The target is a peptidase A2 domain-containing protein.

Target sequence: MRQFTLNMNIKYQRPIVELKSWHNFEALLDTGAFFPVWTVDETILEMLGGTFLRKDITFSGFGGRTKGNLYKLQSMVIGDLIFPNTHIIACKDLQDVPFQLILSATMFQNLIYEIDDKNHRFNVTIPDDESNVRNLRIEDANGRLHILCHSA

Starting minibinder: DNHPGLSPEEKERLLEEYNRQQDQLNRQLKRELAAAKGKAEKIAIMERIQAMFEQAIKDYEAA

Computed backbone of the complex, before any changes:
């Protein structure tokens, strides 16, 4: 089994993790979210390798039902997990939150994860039959958007 | 453990200061990007604020 840890703090009564990605981002762990969400200016997402795909998709997320723009992001890295050519939603209505990214539980599908608030850790275990390289896609199935996430 | 020589109370105070600084920088990033008038200014803002994040991390690790 392969394990990694992210620094985590409960802030604003929510679990916030520190990412070791291209930039020093903080992310909300949100088990109620279906999709990964970018909360910062879309120009910055484009600088990070994002490509606009679709305008005004409706989703249920942080703060209720809202709209965002669908992007393809060349690479997203969450600890030891790598999501090449992944999908992400950019949402303008989250301008006043103090984190850059929302992580959905679907990104960790078939993995083991633990919130250890006492030690300020978010621990992820990758079972031997899973990969750290993961395919994450948002697809339209019969007019309903859903996320698919699995080992590559 | 970045600070093995500190008491639990000292570690907690240091972490609280770090978290407050991180929160301030996150909010500053969004405020400045909202006021920016073009791509070049947004890039400059991002680069400057990322340098401040990096310095805050270094200061925390060195304390």
């Amino acid at each position: 089994m392969r394990q990694f840890t992210l620094n985590m703090n409960i802030k604003y009564q929510r679990p916030i993790v520190e990412l070791k990605s291209w930039h020093n981002f903080e992310a909300l762990l949100d088990t109620g979210a279906f999709f990964p969400v970018w909360t910062v200016d879309e120009t910055i997402l484009e600088m990070l390798g994002g490509t606009f795909l679709r305008k005004d998709i409706t989703f249920s997320g942080f703060g209720g039902r809202t709209k965002g723009n669908l992007y393809k992001l060349q690479s997203m890295v969450i600890g030891d997990l790598i999501f090449p050519n992944t999908h992400i939603i950019a949402c303008k209505d989250l301008q006043d939150v103090p984190f850059q990214l929302i992580l959905s539980a679907t990104m960790f599908q078939n993995l083991i994860y633990e919130i250890d608030d006492k030690n300020h850790r978010f621990n992820v275990t990758i079972p031997d039959d899973e990969s750290n390289v993961r395919n994450l896609r948002i697809e339209d199935a019969n007019g309903r958007l859903h996320i698919l996430c699995h080992s590559a | 453990d970045n600070h093995p020589g500190l008491s639990p109370e000292e570690k907690e105070r240091l972490l609280e200061e770090y978290n407050r600084q991180q929160d301030q920088l996150n909010r500053q990033l969004k405020r400045e990007l909202a006021a920016a008038k073009g791509k070049a200014e947004k890039i400059a803002i991002m680069e400057r604020i990322q340098a401040m994040f990096e310095q805050a991390i270094k200061d925390y690790e060195a304390a």

Every structure and every effect on binding described here comes from computation, not from experiment.

Binder Leu15 rests against target Asn9 and His120, and binder Arg27 hydrogen-bonds to the backbone of target Asp96. Does L15H/R27A, in helix 1, bind more tightly than the starting design?

No, less tightly, according to the prediction, so the start remains the working design. The variant cannot be placed reliably on the target. Altered packing or the lost hydrogen bond could be responsible.

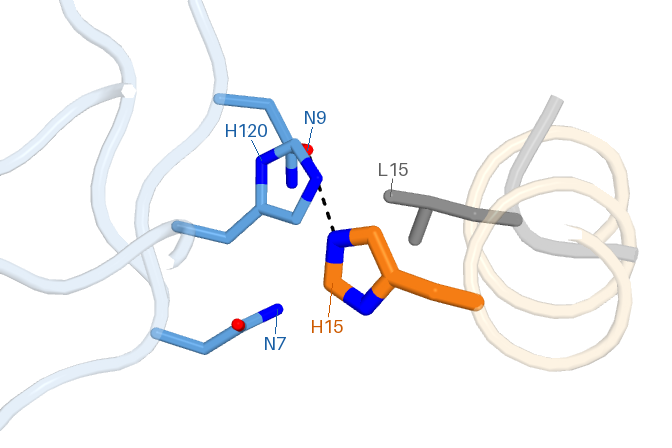
L15H near target Asn7, Asn9 and His120, with the old side chain in gray, the new one in orange and target residues in blue. Each close-up shows one of several predicted models, with close polar atoms joined by dashes; the discussion ignores those that don't recur across predictions.

Leu33, in binder helix 1, sits against target Asp41 and Ile44. Is L33K bad news for binding?

Yes, predicted binding suffers badly, and the substitution is dropped. No trustworthy pose emerges, but a charged lysine probably suits the hydrophobic Ile44 poorly, even with an aspartate nearby.

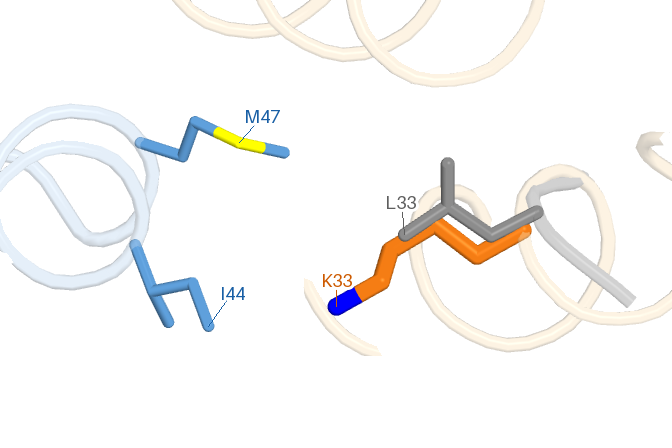
L33K with target Ile44 and Met47, the old binder overlaid on the new pose.

In binder helix 2, Gln50 touches target His23 and hydrogen-bonds to the backbone of target Asn24, which binder Glu54 grazes. Does Q50F/E54D improve or worsen binding?

It worsens predicted binding and leaves the pose uncertain. Phenylalanine cannot make glutamine's hydrogen bond, and aspartate favors helices less than glutamate, so either may contribute.

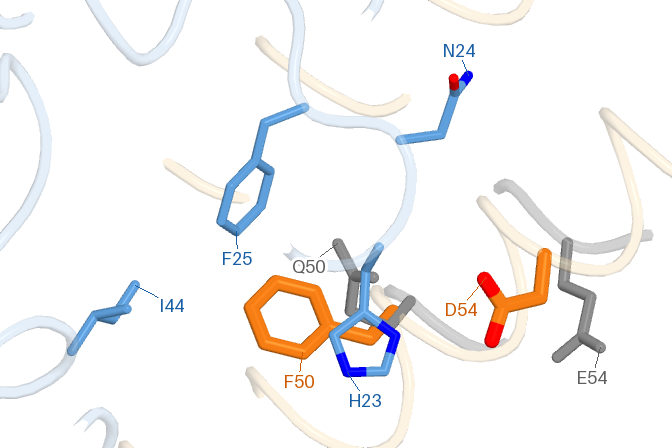
Q50F/E54D with target His23, Asn24, Phe25 and Ile44.

In binder helix 1, Asn19 only brushes target Asn9 and Lys11, and Leu29 only brushes target Val40 and Gln100. Is N19D/L29F an upgrade?

No, it is a predicted downgrade, with no dependable structure. Such light original contacts do not explain the loss.

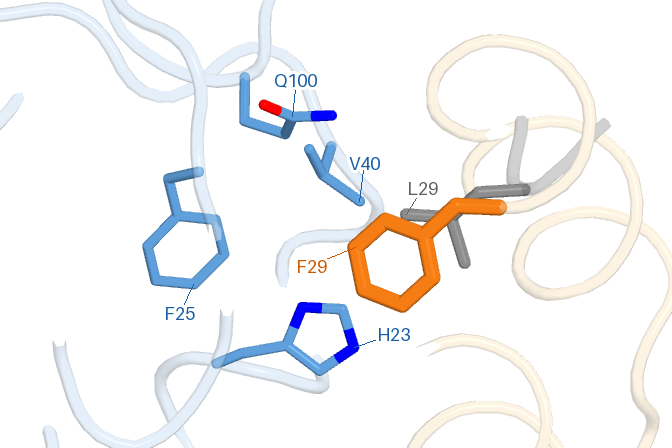
L29F with target His23, Phe25, Val40 and Gln100.

Lys30, in binder helix 1, lies against target Thr39 and Gln95, hydrogen-bonding to Thr39 and the target backbone at Leu94, Val97 and Phe99. Does K30T bind more tightly than the working design?

No, it is predicted to bind far less tightly. Its placement is unresolved, but threonine is probably too short to reach the loop where lysine's ammonium group meets several oxygen atoms.

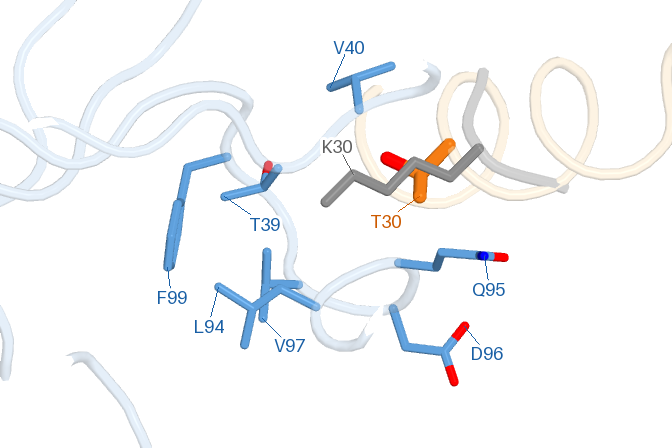
K30T with target Thr39, Leu94, Gln95, Val97 and Phe99.

Lys39, in binder helix 2, leans on target Thr43. Is K39N bad news?

Yes, computed binding falls sharply, and the model finds no convincing pose. Asparagine is shorter and less suited to a helix, though one contact hardly explains so large an effect.

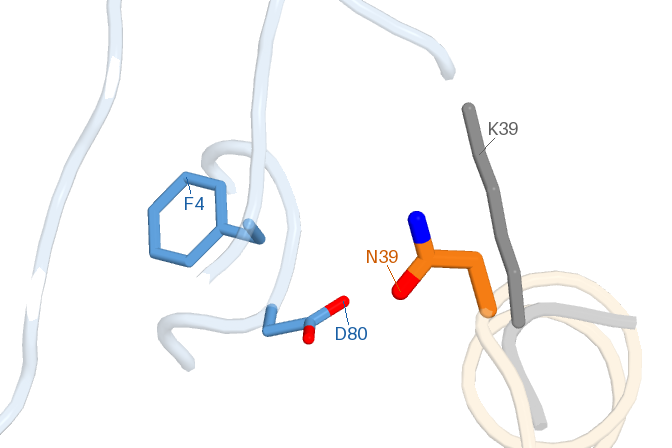
K39N with target Phe4 and Asp80, the old binder overlaid on the new pose.

Asp23, in binder helix 1, touches and hydrogen-bonds to target Tyr12, while binder Leu29 skims target Val40 and Gln100. Can you tell whether D23Y/L29F improves or worsens binding?

It worsens modelled binding, and the new contacts are uncertain. A bulky tyrosine may disrupt the bond to Tyr12. L29F appears in two losing pairs but never alone, so its share is unknown.

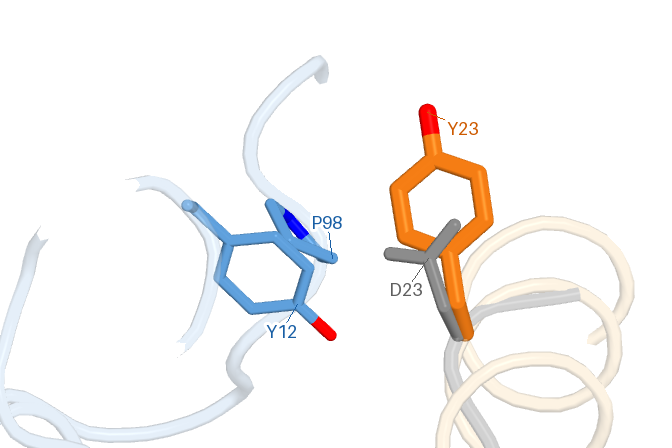
D23Y with target Tyr12 and Pro98.

Gln22, in binder helix 1, grazes target Lys11 and Glu26, and Met46, in binder helix 2, nestles against target His23, Phe25 and Ile44. Is Q22E/M46V an upgrade?

No, the prediction is a downgrade, and the working design is still the start. Without a reliable pose the cause is open, but the short valine may leave this largely hydrophobic patch underfilled.

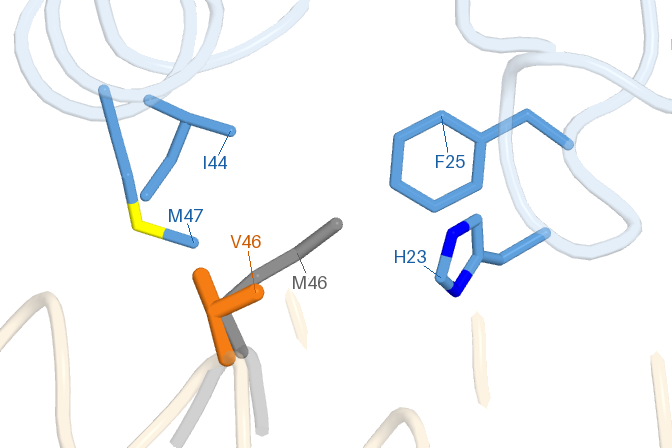
M46V with target His23, Phe25, Ile44 and Met47.

Does M46F, replacing that same methionine beside target His23, Phe25 and Ile44, bind more tightly than the working design?

Yes, far more tightly in the prediction, and it becomes the working design. Binder Phe46 keeps target Phe25 and Ile44, leaves His23 and reaches Met47 and Leu48. The large, rigid ring probably fills the hydrophobic patch better, outweighing the loss of the hydrogen bond from binder Gln50 to the backbone of target Asn24.

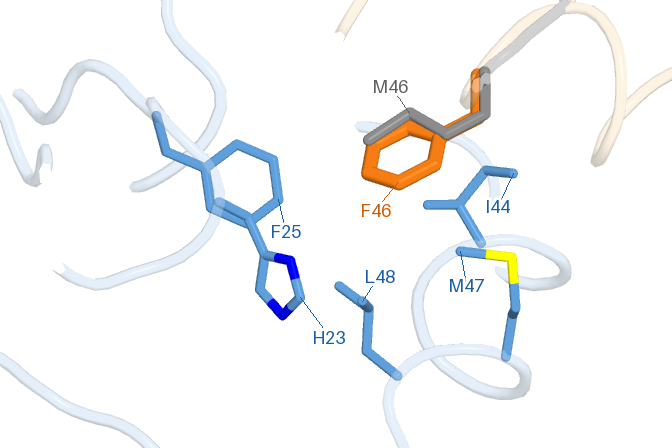
M46F with target His23, Phe25, Ile44, Met47 and Leu48.

Asp1, at the binder's tip, scarcely meets target Arg121. Asn26, in binder helix 1, rests on target Pro98 and hydrogen-bonds to its backbone and to target Glu26 and Gln100. Is D1S/N26S bad news?

No, good news: predicted binding rises, and both substitutions are carried forward. Binder Ser1 has no lasting target contact, while Ser26 keeps the links to target Pro98 and Gln100 but not Glu26. Binder Gln50 gains contact with target His23. Serine may fit more easily beside the proline, but the contacts do not clearly explain the gain, and neither substitution is tested alone.

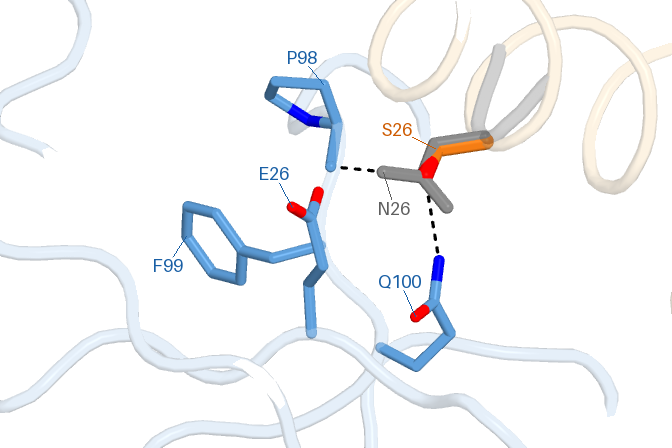
N26S with target Glu26, Pro98, Phe99 and Gln100.

Ile57, in binder helix 2, touches target Asn24. Does I57R improve or worsen binding?

Neither; it looks neutral in the prediction and is not adopted at this step. The arginine lies against target Lys20, where repulsion between positive charges may cancel any benefit from packing.

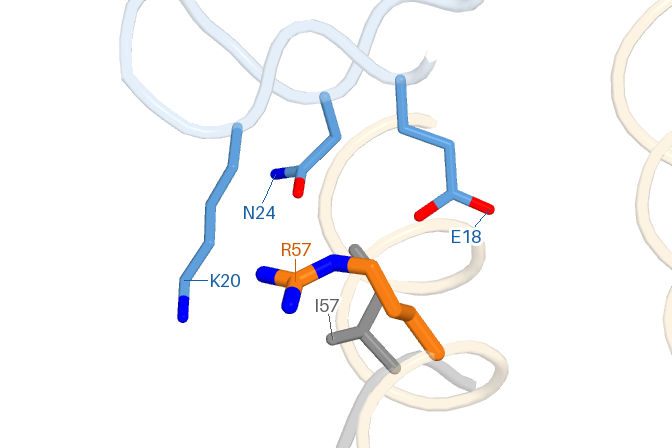
I57R with target Glu18, Lys20 and Asn24.

Binder Leu15 contacts target Asn9 and His120, and binder Gln22 lightly touches target Lys11 and Glu26. Is L15R/Q22K an upgrade?

No, it is a large predicted downgrade, with no settled pose. Losing leucine's packing or adding positive charge near target Lys11 could account for it.

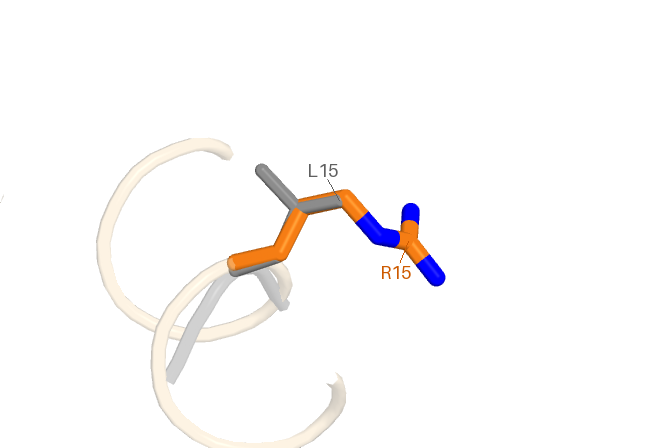
L15R, with the old binder overlaid on the new pose.

Tyr18, in binder helix 1, lies against target Glu18 and hydrogen-bonds to it. Does Y18R bind more tightly than the working design?

No, it is expected to bind less tightly. The arginine forms a salt bridge with target Glu18, and binder Gln22 gains contact with target Glu26. A flexible charge pair apparently does not repay the loss of the ring's packing and hydrogen bond.

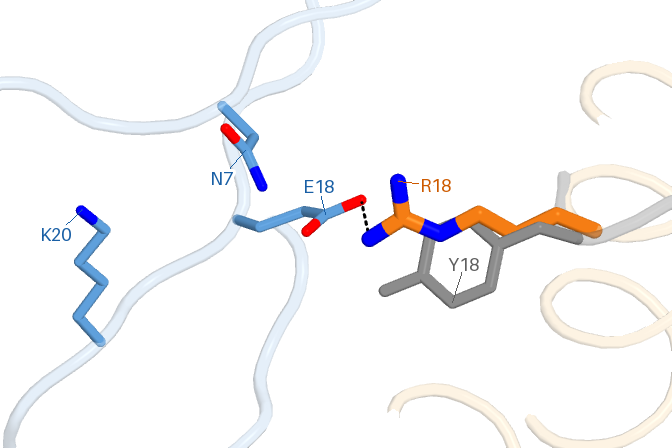
Y18R with target Asn7, Glu18 and Lys20.

Binder Leu15 sits on target Asn9 and His120, while binder Lys30 bonds to target Thr39 and the backbone of Leu94, Val97 and Phe99. Is L15E/K30R bad news?

Yes, predicted binding suffers greatly. Binder Glu15 retains only target His120. Binder Arg30 still bonds to target Thr39, Leu94 and Val97 and adds the Thr39 backbone, but loses Phe99 and rests on Asp96 instead of Gln95. Binder Gln50 trades its contact with target His23 for a bond to the Asn24 backbone. Poorer packing at position 15, an imperfect fit of arginine's broader tip, or both may be the cause.

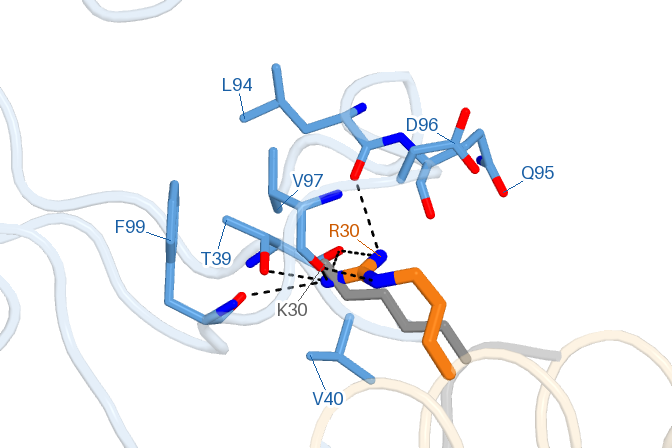
K30R with target Thr39, Leu94, Gln95, Asp96, Val97 and Phe99.

In binder helix 2, Phe53 just brushes target Asn24 and Gln100, and Ile57 rests on that same asparagine. Can you tell whether F53K/I57R improves or worsens binding?

It improves predicted binding, and both substitutions join the working design. Binder Lys53 forms a salt bridge with target Glu26. Binder Arg57 hydrogen-bonds to target Asn24 while lying against the like-charged Lys20, and binder Gln50 no longer packs against target His23. Since I57R alone is neutral, the salt bridge is the likely source of the gain, though the two substitutions may cooperate.

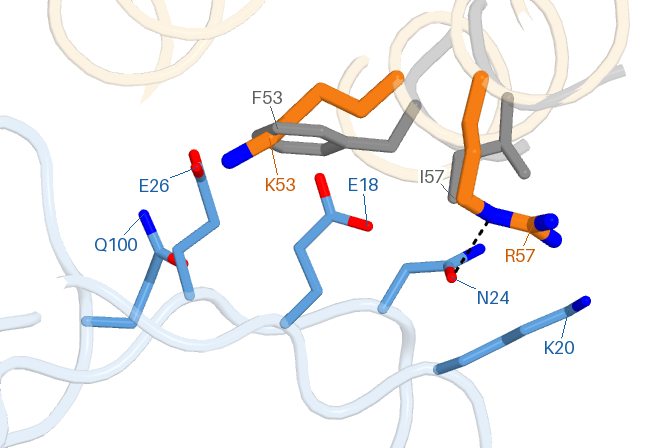
F53K/I57R with target Glu18, Lys20, Asn24, Glu26 and Gln100.

Is K39L, replacing the binder lysine that rests on target Thr43, an upgrade?

No, it is a computed downgrade. The leucine hardly reaches Thr43, and binder Asp23 loses its packing against target Tyr12. As with asparagine here, a shorter, uncharged side chain seems a poor stand-in for lysine.

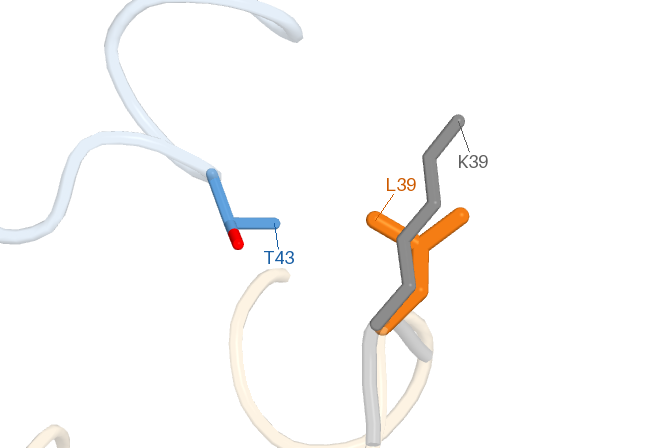
K39L with target Thr43.

Binder Asn19 now lies against target Lys11, and binder Arg57 touches target Lys20 and bonds to target Asn24. Does N19R/R57E bind more tightly than the working design?

No, far less tightly by the prediction, and its position on the target is unclear. The new arginine may repel target Lys11, and the glutamate, although opposite in charge to target Lys20, may forfeit the old contacts. This step cannot separate the two.

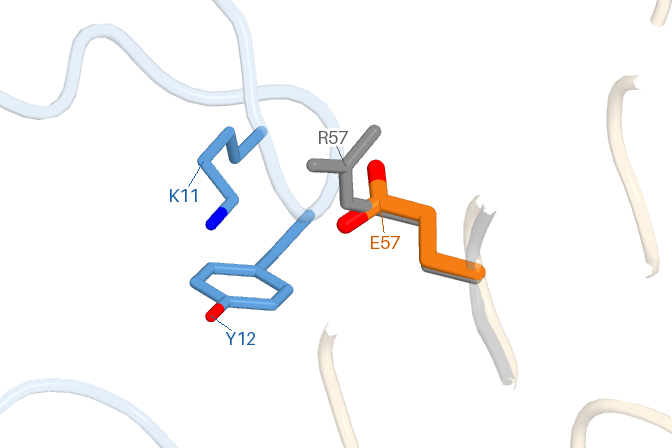
R57E with target Lys11 and Tyr12, the old binder overlaid on the new pose.

Which design comes out best overall?

It is D1S/N26S/M46F/F53K/I57R, which has a confidently modelled interface and is predicted to bind far better than the start.

Final sequence: SNHPGLSPEEKERLLEEYNRQQDQLSRQLKRELAAAKGKAEKIAIFERIQAMKEQARKDYEAA

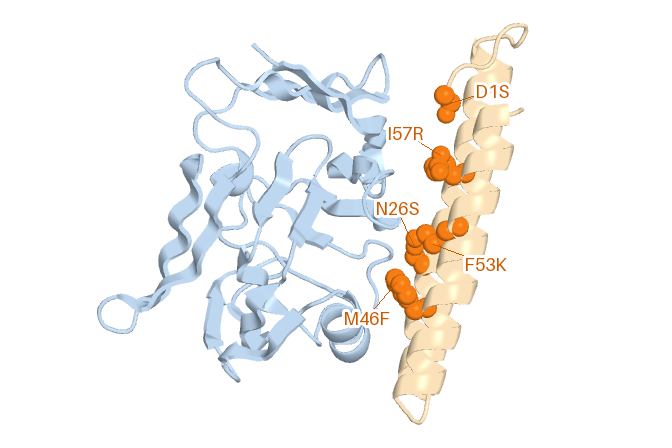
The whole final complex, with the target in pale blue, the binder in pale orange and side chains that differ from the start as orange spheres.

So what does this target want from a binder?

The predictions favor a large aromatic side chain at binder position 46, against target Phe25, Ile44 and Met47, with leucine at 33 beside Ile44. They favor lysine at binder position 30 for hydrogen bonds to the target's loop backbone, at 39 against target Thr43, and probably at 53 opposite target Glu26. At binder position 18, tyrosine is preferred to arginine. Paired substitutions give weaker support for binder Leu15, Asp23, Ser26 and Gln50.

The predictions argue against shortening binder Lys30 or Lys39, putting lysine at 33 and, less certainly, placing charge at 15 or positive groups near target Lys11. A new salt bridge appears most useful where the old side chain contributes little, and less so where it displaces good packing.